# Designing a minibinder against a small heat shock protein domain

The target is a Bacteroidota protein containing a small heat shock protein (SHSP) domain, and the binder is an 80-residue miniprotein.

Target sequence: MNYDQSWAAKGQHEGRGRHLYARSMERAAVNIYRTDSSFEMLLFAPGRIREHFNLEVKGNQLVISYIPPEGFPRPDWVHREYSRGGFVRSFTLDDSVDPSLISAKYVDGVLEVTLPVVPGKERVSHAIPIS

Starting binder: GKTLNELFIELVEAYYDYIEENPELQKKGKVPELYVAYDDEPDEEGKAEVEVYAPNYDALPEKIKSLLEAMIAVAEEINQ

In silico complex, binder last:
């Protein structure tokens, strides 16, 4: 076992090198659920500024980013477990989504993204058994 | 130098450009996944952080890799 390896990989080959810069999975939390006519995404990012989110669709990718304002007031933090810093994250859209109809709102610290399904691809609502 | 915020803006712009310039990757769902978050607000523990999740890091363009390395270096300097 090589203890001088941290989150940065060196020249030894293995599948593990694919995570060269992955140190922590501290990502903005996202939940996605499906309705009969849409996918609904909840990105939990309280304490941020609505106008500094950017959502763009490029081909079949939805890219969500947040850039904090310059000069944002900073308390004398004694302890912090939550960051209001910048992030970028990309998602591959399901083929059934109509990208031209995607909308978003920022409510109670949650970025709520609605991804409507193309007409004729709506789901009939029913439970799917898990075996 | 540049701040974490300035480097991050450059990173986001470079990632958008990369996606836009590579429509074939978009169609095949092969755009390399990227999640980057940073924080430069210290607390009494003195932490600046850059978090990167890029399972196919080697497929990212060199400009993006260089910006990620620069952000990590700046965070390390803030932490002393």

The site combines β-strands with neighbouring loops. The target's strands present the nonpolar V63, I67, F87 and V88 alongside N54, E56, K58 and Q61, while its loops carry W77 and several arginines, including R27, R74, R80 and R84. The binder lays its first helix across the strands, pairs its first strand with the backbone of target G86 and V88, and extends an acidic loop toward the arginines.

All structures and outcomes here come from computation, with nothing measured at the bench. Each variant is built on and compared with the template, meaning the best design so far. Substitutions always refer to the binder.

## The second strand and first helix

E49Y ranks about the same as the starting design. The glutamate in the binder's second strand only grazes target R23, whereas the tyrosine hydrogen-bonds to target S83. The binder also repositions, and its Y57 leaves target L20, so the new bond comes with no net benefit.

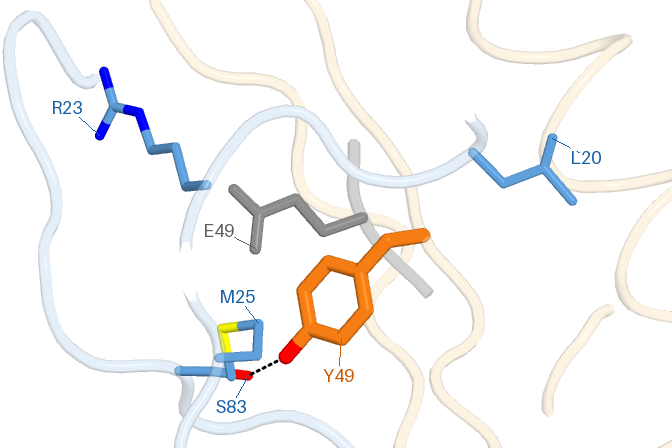
E49Y near target L20, R23, M25 and S83, with the old side chain in gray, the new one in orange and target residues in blue. These views use one predicted model apiece and draw its polar contacts as dashes; the discussion ignores those that don't recur across predictions.

Y16R+V52S also leaves the ranking essentially unchanged. In the first helix, Y16 hydrogen-bonds to target N54 and rests against E56, K58 and V63. Arginine keeps N54 and K58, gives up V63, and adds a hydrogen bond to S65 and a salt bridge to E56, perhaps an even trade of packing for polar contacts. Binder position 52 only brushes target Y21 with either side chain.

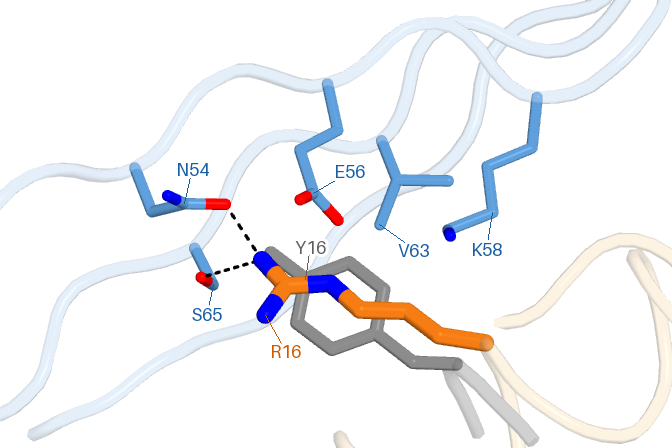
Y16R with target N54, E56, K58, V63 and S65.

With F8L, the modelled interface improves, and this variant becomes the template. Leucine touches the same target residues as phenylalanine: I67, G86, F87 and V88. The binder shifts, however, bringing its N5 against target I67 and the P68 backbone, and its Y15 against target V63. The smaller side chain probably lets the helix settle more snugly while still covering this nonpolar patch.

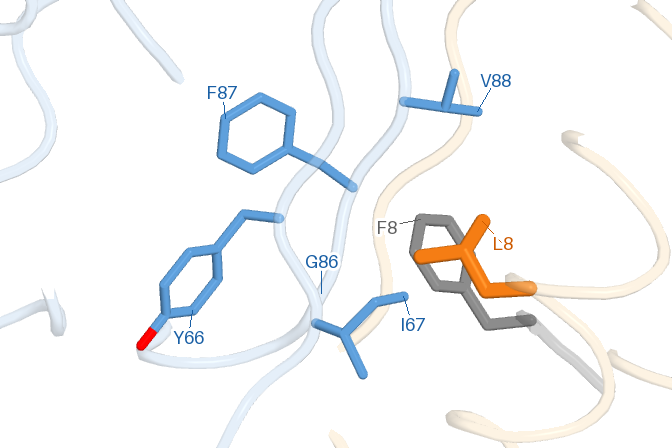
F8L with target Y66, I67, G86, F87 and V88.

## The binder's loops and the helix ends

E33M+P55Y gives a predicted loss. Binder E33, just before the first strand, lies loosely beside target S90 and T92, while methionine contacts target Q5 instead. Position 55 has no lasting contact in either form. The binder moves, and its Y38 loses contacts with target S83 and G85, but neither substitution can be singled out as the cause.

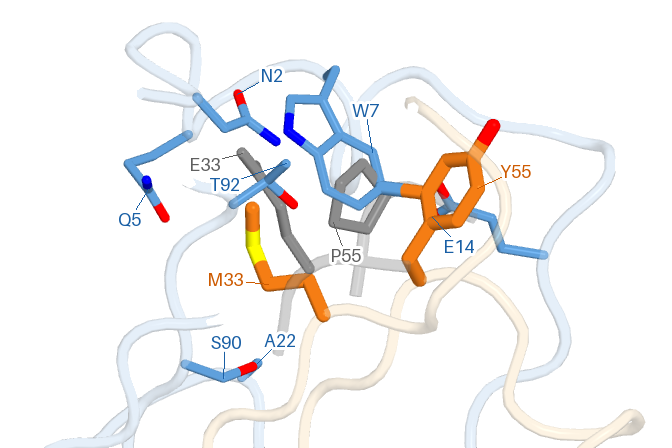
E33M+P55Y with target N2, Q5, W7, E14, A22, S90 and T92.

Q26F+E33L makes no appreciable difference to the ranking. In the second helix, phenylalanine keeps the hydrogen bond from the binder backbone to target N60 but leans on Q61 instead of G59. L33 only skims target S90. Meanwhile binder V31 loses target Q61 and binder Y15 loses V63 and S90, so the ring seems to rearrange contacts more than add to them.

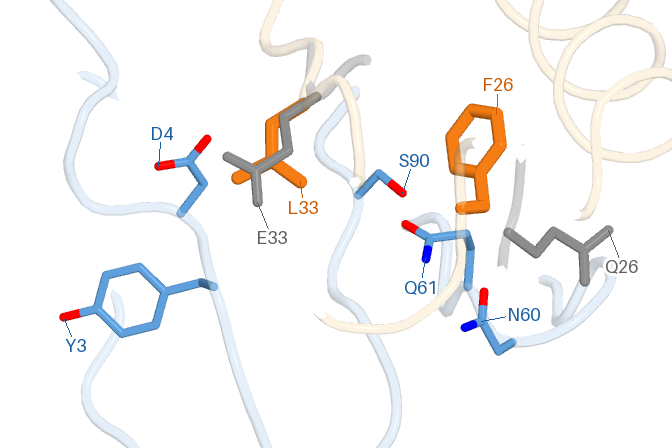
Q26F+E33L with target Y3, D4, N60, Q61 and S90, the old binder overlaid on the new pose.

N5R+A54N ranks better, and both substitutions pass into the template. Near the start of the first helix, arginine preserves the asparagine's contact with target I67 and its hydrogen bond to the P68 backbone, then reaches on to P69 and E70. A long, positive side chain plausibly suits a nonpolar surface that ends in an acidic residue. Position 54 makes no persistent contact, although an indirect contribution remains possible. Binder E33 also gains hydrogen bonds to target T92.

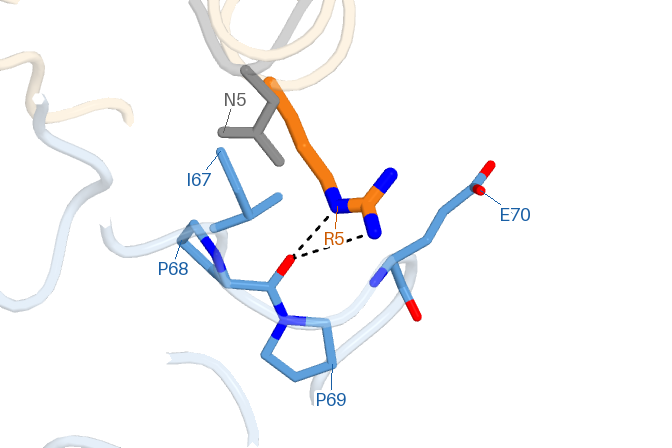
N5R with target I67, P68, P69 and E70.

## The strands and the acidic loop

For A37S+V52I, the prediction is level with the template. Binder A37, in the first strand, touches target R27 and F87, and serine retains only F87. Position 52 goes from glancing contacts with target R16, G17 and L20 to nothing steady. The binder loses other links to target R27 but gains some to W77, R80 and S83, which may balance out.

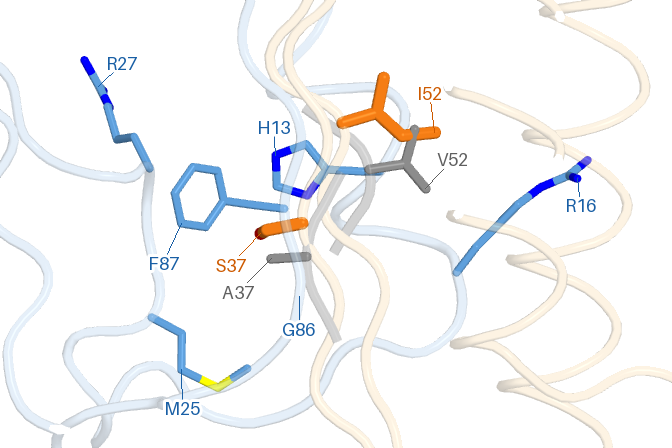
A37S+V52I with target H13, R16, M25, R27, G86 and F87.

Y35K+E41D is expected to be a weaker binder. Y35 lies against target R89 and hydrogen-bonds to the backbone of S24 and R27; lysine loses those bonds and brings a positive charge close to R89. In the acidic loop, the shorter D41 forms a salt bridge with target R74 and a hydrogen bond to W77, but lacks the glutamate's links to R80 and R84. Either change could account for the loss.

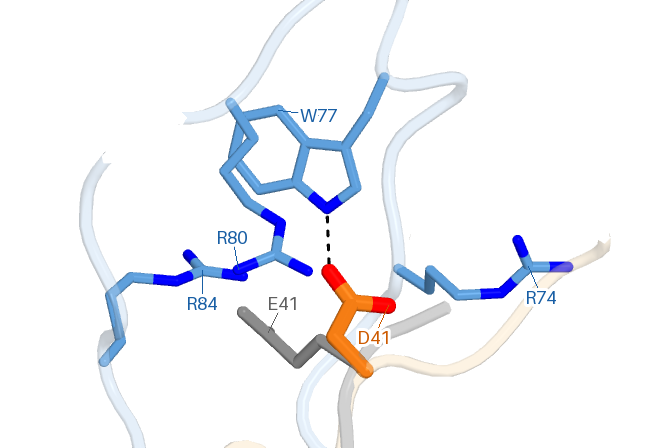
E41D with target R74, W77, R80 and R84.

Q26V+E49Y brings a predicted gain and becomes the template. Valine sits against target G59 and N60, where glutamine had touched G59 and made a backbone hydrogen bond to N60. Y49 trades the glutamate's salt bridge with target R27 for packing against M25, and binder D43 gains a salt bridge to target R23. E49Y alone was neutral on the starting design, but that was a different background, so the credit stays with the pair.

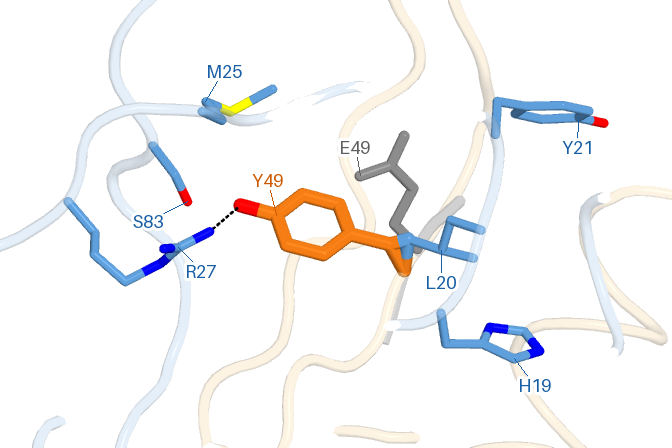
E49Y with target H19, L20, Y21, M25, R27 and S83.

The modelled interface deteriorates with Y16L+D43M. Leucine keeps the tyrosine's contacts with target E56, K58 and V63 but cannot hydrogen-bond to N54. Methionine spreads along target W77, V78, H79 and R80, at the price of the aspartate's salt bridges to R23 and R80. Removing a negative charge from between arginines is a plausible cost, although it is not tested alone.

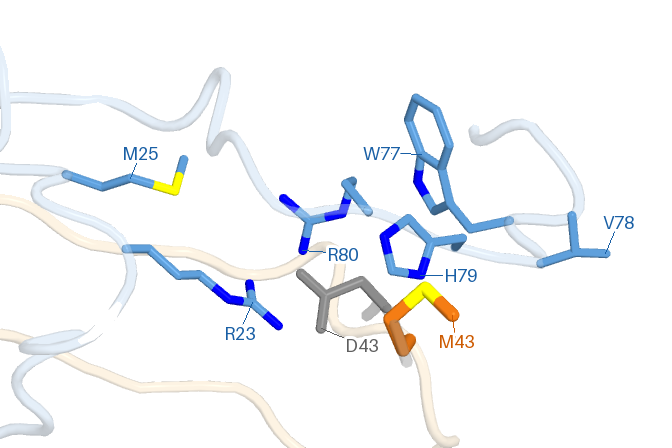
D43M with target R23, M25, W77, V78, H79 and R80.

Y16V+E44V ranks on a par with the template. V16 still touches target E56 and K58 but loses N54 and V63. V44 keeps target V78 while giving up the glutamate's hydrogen bonds to H79 and the R80 backbone. The bond to target N54 therefore looks dispensable, which points tentatively toward D43M as the source of the previous variant's loss.

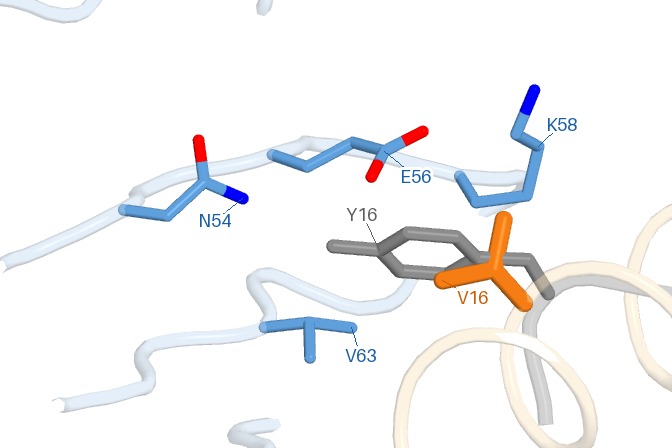
Y16V with target N54, E56, K58 and V63.

## Facing the target's arginine-bearing loops

Y57F yields no clear predicted change. This binder loop residue has only a fleeting contact with target R16 as tyrosine, and rests against R18 as phenylalanine. Neither the hydroxyl nor the new contact appears to matter much.

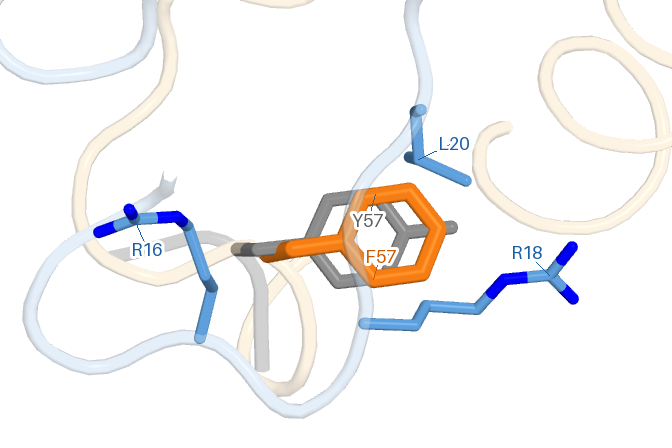
Y57F with target R16, R18 and L20, the old binder overlaid on the new pose.

D39E+D40M ranks far worse. At the end of the first strand, E39 preserves the aspartate's salt bridge to target R80 and hydrogen bond to S83. M40, however, loses both the salt bridge and the backbone hydrogen bond to target R74. Further along, binder E41 no longer lies against target R84, and binder E44 loses contacts with V78 and H79. The pair seems to unsettle the acidic loop as a whole, with position 40 showing the more obvious damage.

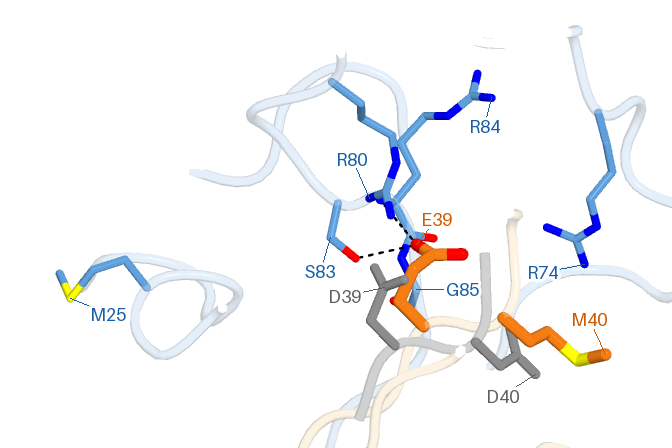
D39E+D40M with target M25, R74, R80, S83, R84 and G85.

With E45P+E51Y, the modelled interface is neither better nor worse. Proline drops the loop glutamate's salt bridge to target R23, while Y51 replaces a salt bridge to target R27 with packing and a hydrogen bond. As the binder shifts, its Y35 gains hydrogen bonds to target R27 and R89, perhaps compensating. Binder D40 also loses its salt bridge to target R74, so that bridge alone is unlikely to explain the previous variant's large drop.

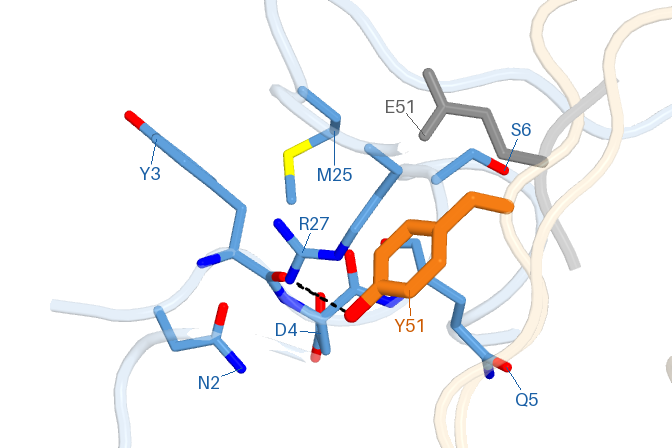
E51Y with target N2, Y3, D4, Q5, S6, M25 and R27.

L11E+Y35D produces a large predicted loss. L11, in the first helix, lightly touches target V88, and glutamate makes no stable contact. D35 keeps the tyrosine's contact with target R89 and forms salt bridges with both R27 and R89. Yet the binder moves, and its L8 comes away from target I67 and G86. Attractive charge pairs apparently cannot make up for a displaced helix, whichever substitution displaces it.

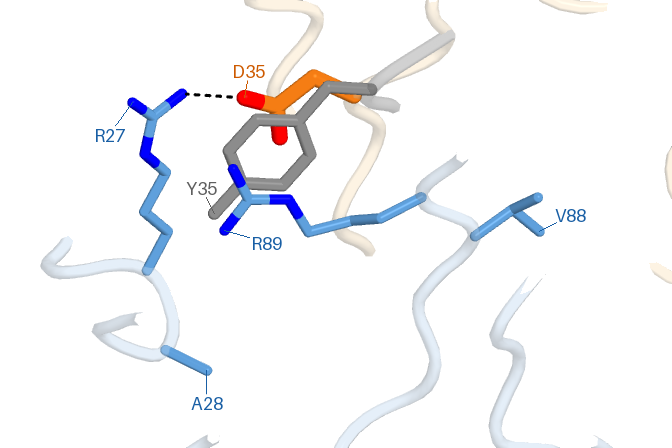
Y35D with target R27, A28, V88 and R89.

Y57I leaves the ranking where it is. The tyrosine's slight contact with target R16 disappears, and isoleucine finds no replacement. Together with Y57F, this suggests that binder position 57 contributes little to the interface.

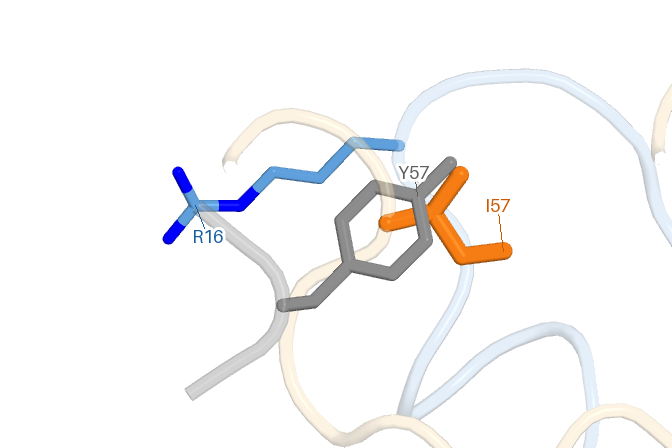
Y57I with target R16.

## Across the target's strands

L8R is expected to bind more weakly. Arginine hydrogen-bonds to target S65 and still touches I67 and V88, but loses the leucine's contacts with G86 and F87. Binder R5 and I9 also lose hold of target I67. A long, charged side chain seems a poor match for this patch, where leucine outranks both phenylalanine and arginine.

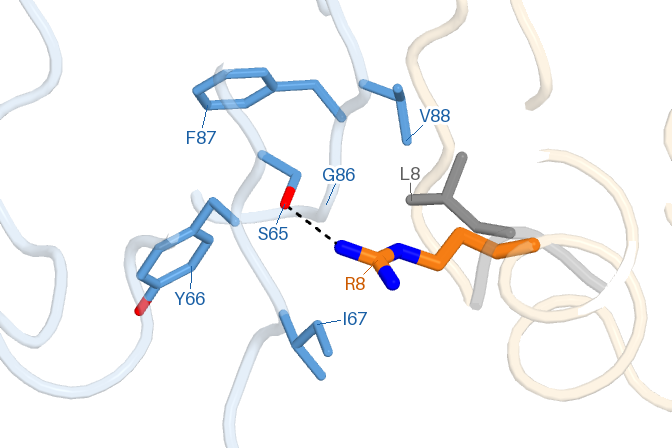
L8R with target S65, Y66, I67, G86, F87 and V88.

V31N ranks worse. The valine, in the loop after the second helix, rests against target Q61, and asparagine hydrogen-bonds to it instead. Binder V26 loses target G59, and the more distant binder E44 loses H79. An exposed hydrogen bond competes with water and may be worth less than the nonpolar contact it replaces.

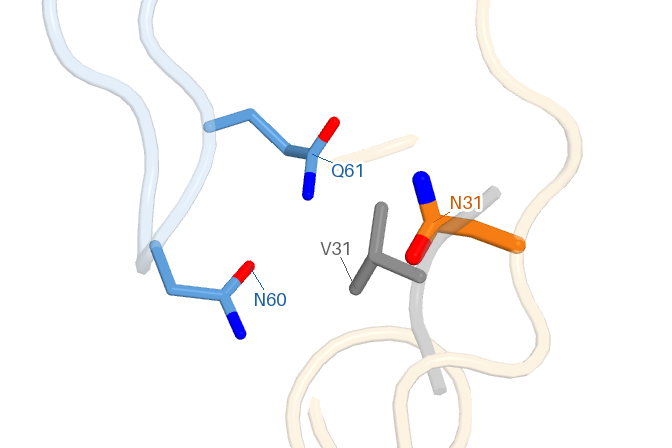
V31N with target N60 and Q61.

R5L results in a predicted loss. Leucine keeps target I67 but loses the arginine's contact with E70 and its hydrogen bond to the P68 backbone. Binder L8 also slips off target I67 and G86. Nonpolar contact alone seems insufficient at position 5, where the arginine's reach and polar tip may help seat the helix.

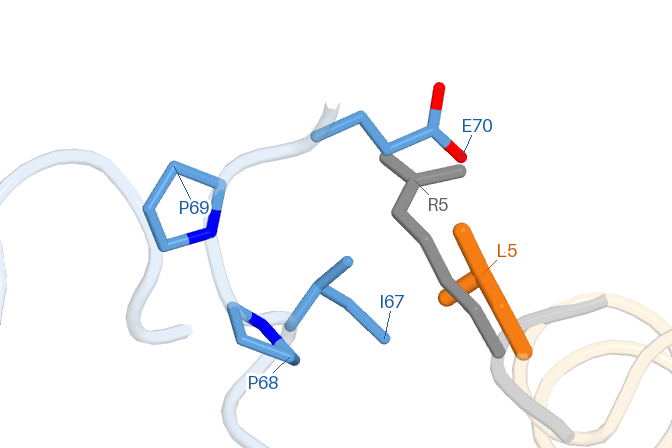
R5L with target I67, P68, P69 and E70.

## The complete interface

The best design overall is the Q26V+E49Y variant, which carries N5R+F8L+Q26V+E49Y+A54N relative to the start. It ranks far better than the starting binder, and its interface is predicted with confidence.

Best design: GKTLRELLIELVEAYYDYIEENPELVKKGKVPELYVAYDDEPDEEGKAYVEVYNPNYDALPEKIKSLLEAMIAVAEEINQ

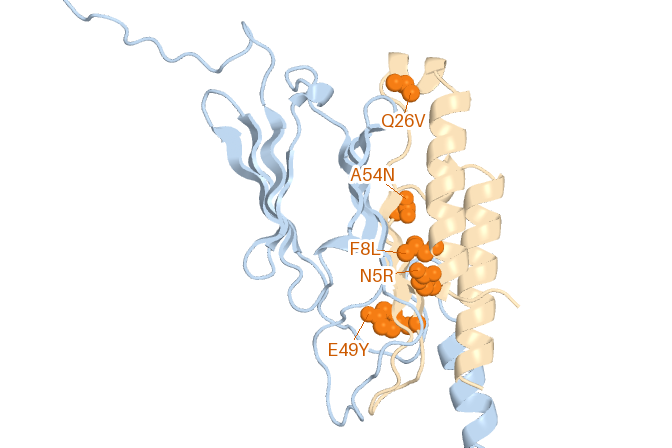
The whole complex, with the target in pale blue, the binder in pale orange and the side chains that differ from the start as orange spheres.

## What the target asks of a binder

The predictions favor a first helix seated closely over target I67, G86, F87 and V88. The clearest preferences, each tested by a single substitution, are leucine at binder position 8, arginine over leucine at position 5, and valine over asparagine at position 31, beside target Q61. Binder I9, V12, Y15 and I19 extend the helix contact, and L34, V36 and Y38 pair with the target's strand, although these positions are never varied.

Opposite the target's arginines, the predictions favor keeping binder D39, D40, E41 and D43, along with the tyrosine at position 35 beside target R89. This evidence comes from paired substitutions, as does the support for valine at 26 and tyrosine at 49. Binder position 57 tolerates change, and positions 16, 44, 45, 51 and 52 each accept replacements in at least one pairing.

The changes to avoid are a charged side chain at binder position 8, the loss of polar reach at 5, and a polar replacement at 31. Variants that put a charge at 35 or methionine at 40 or 43 also rank worse. A new hydrogen bond or salt bridge is no assurance of a predicted gain, particularly when the helix loses contact with the target's nonpolar patch.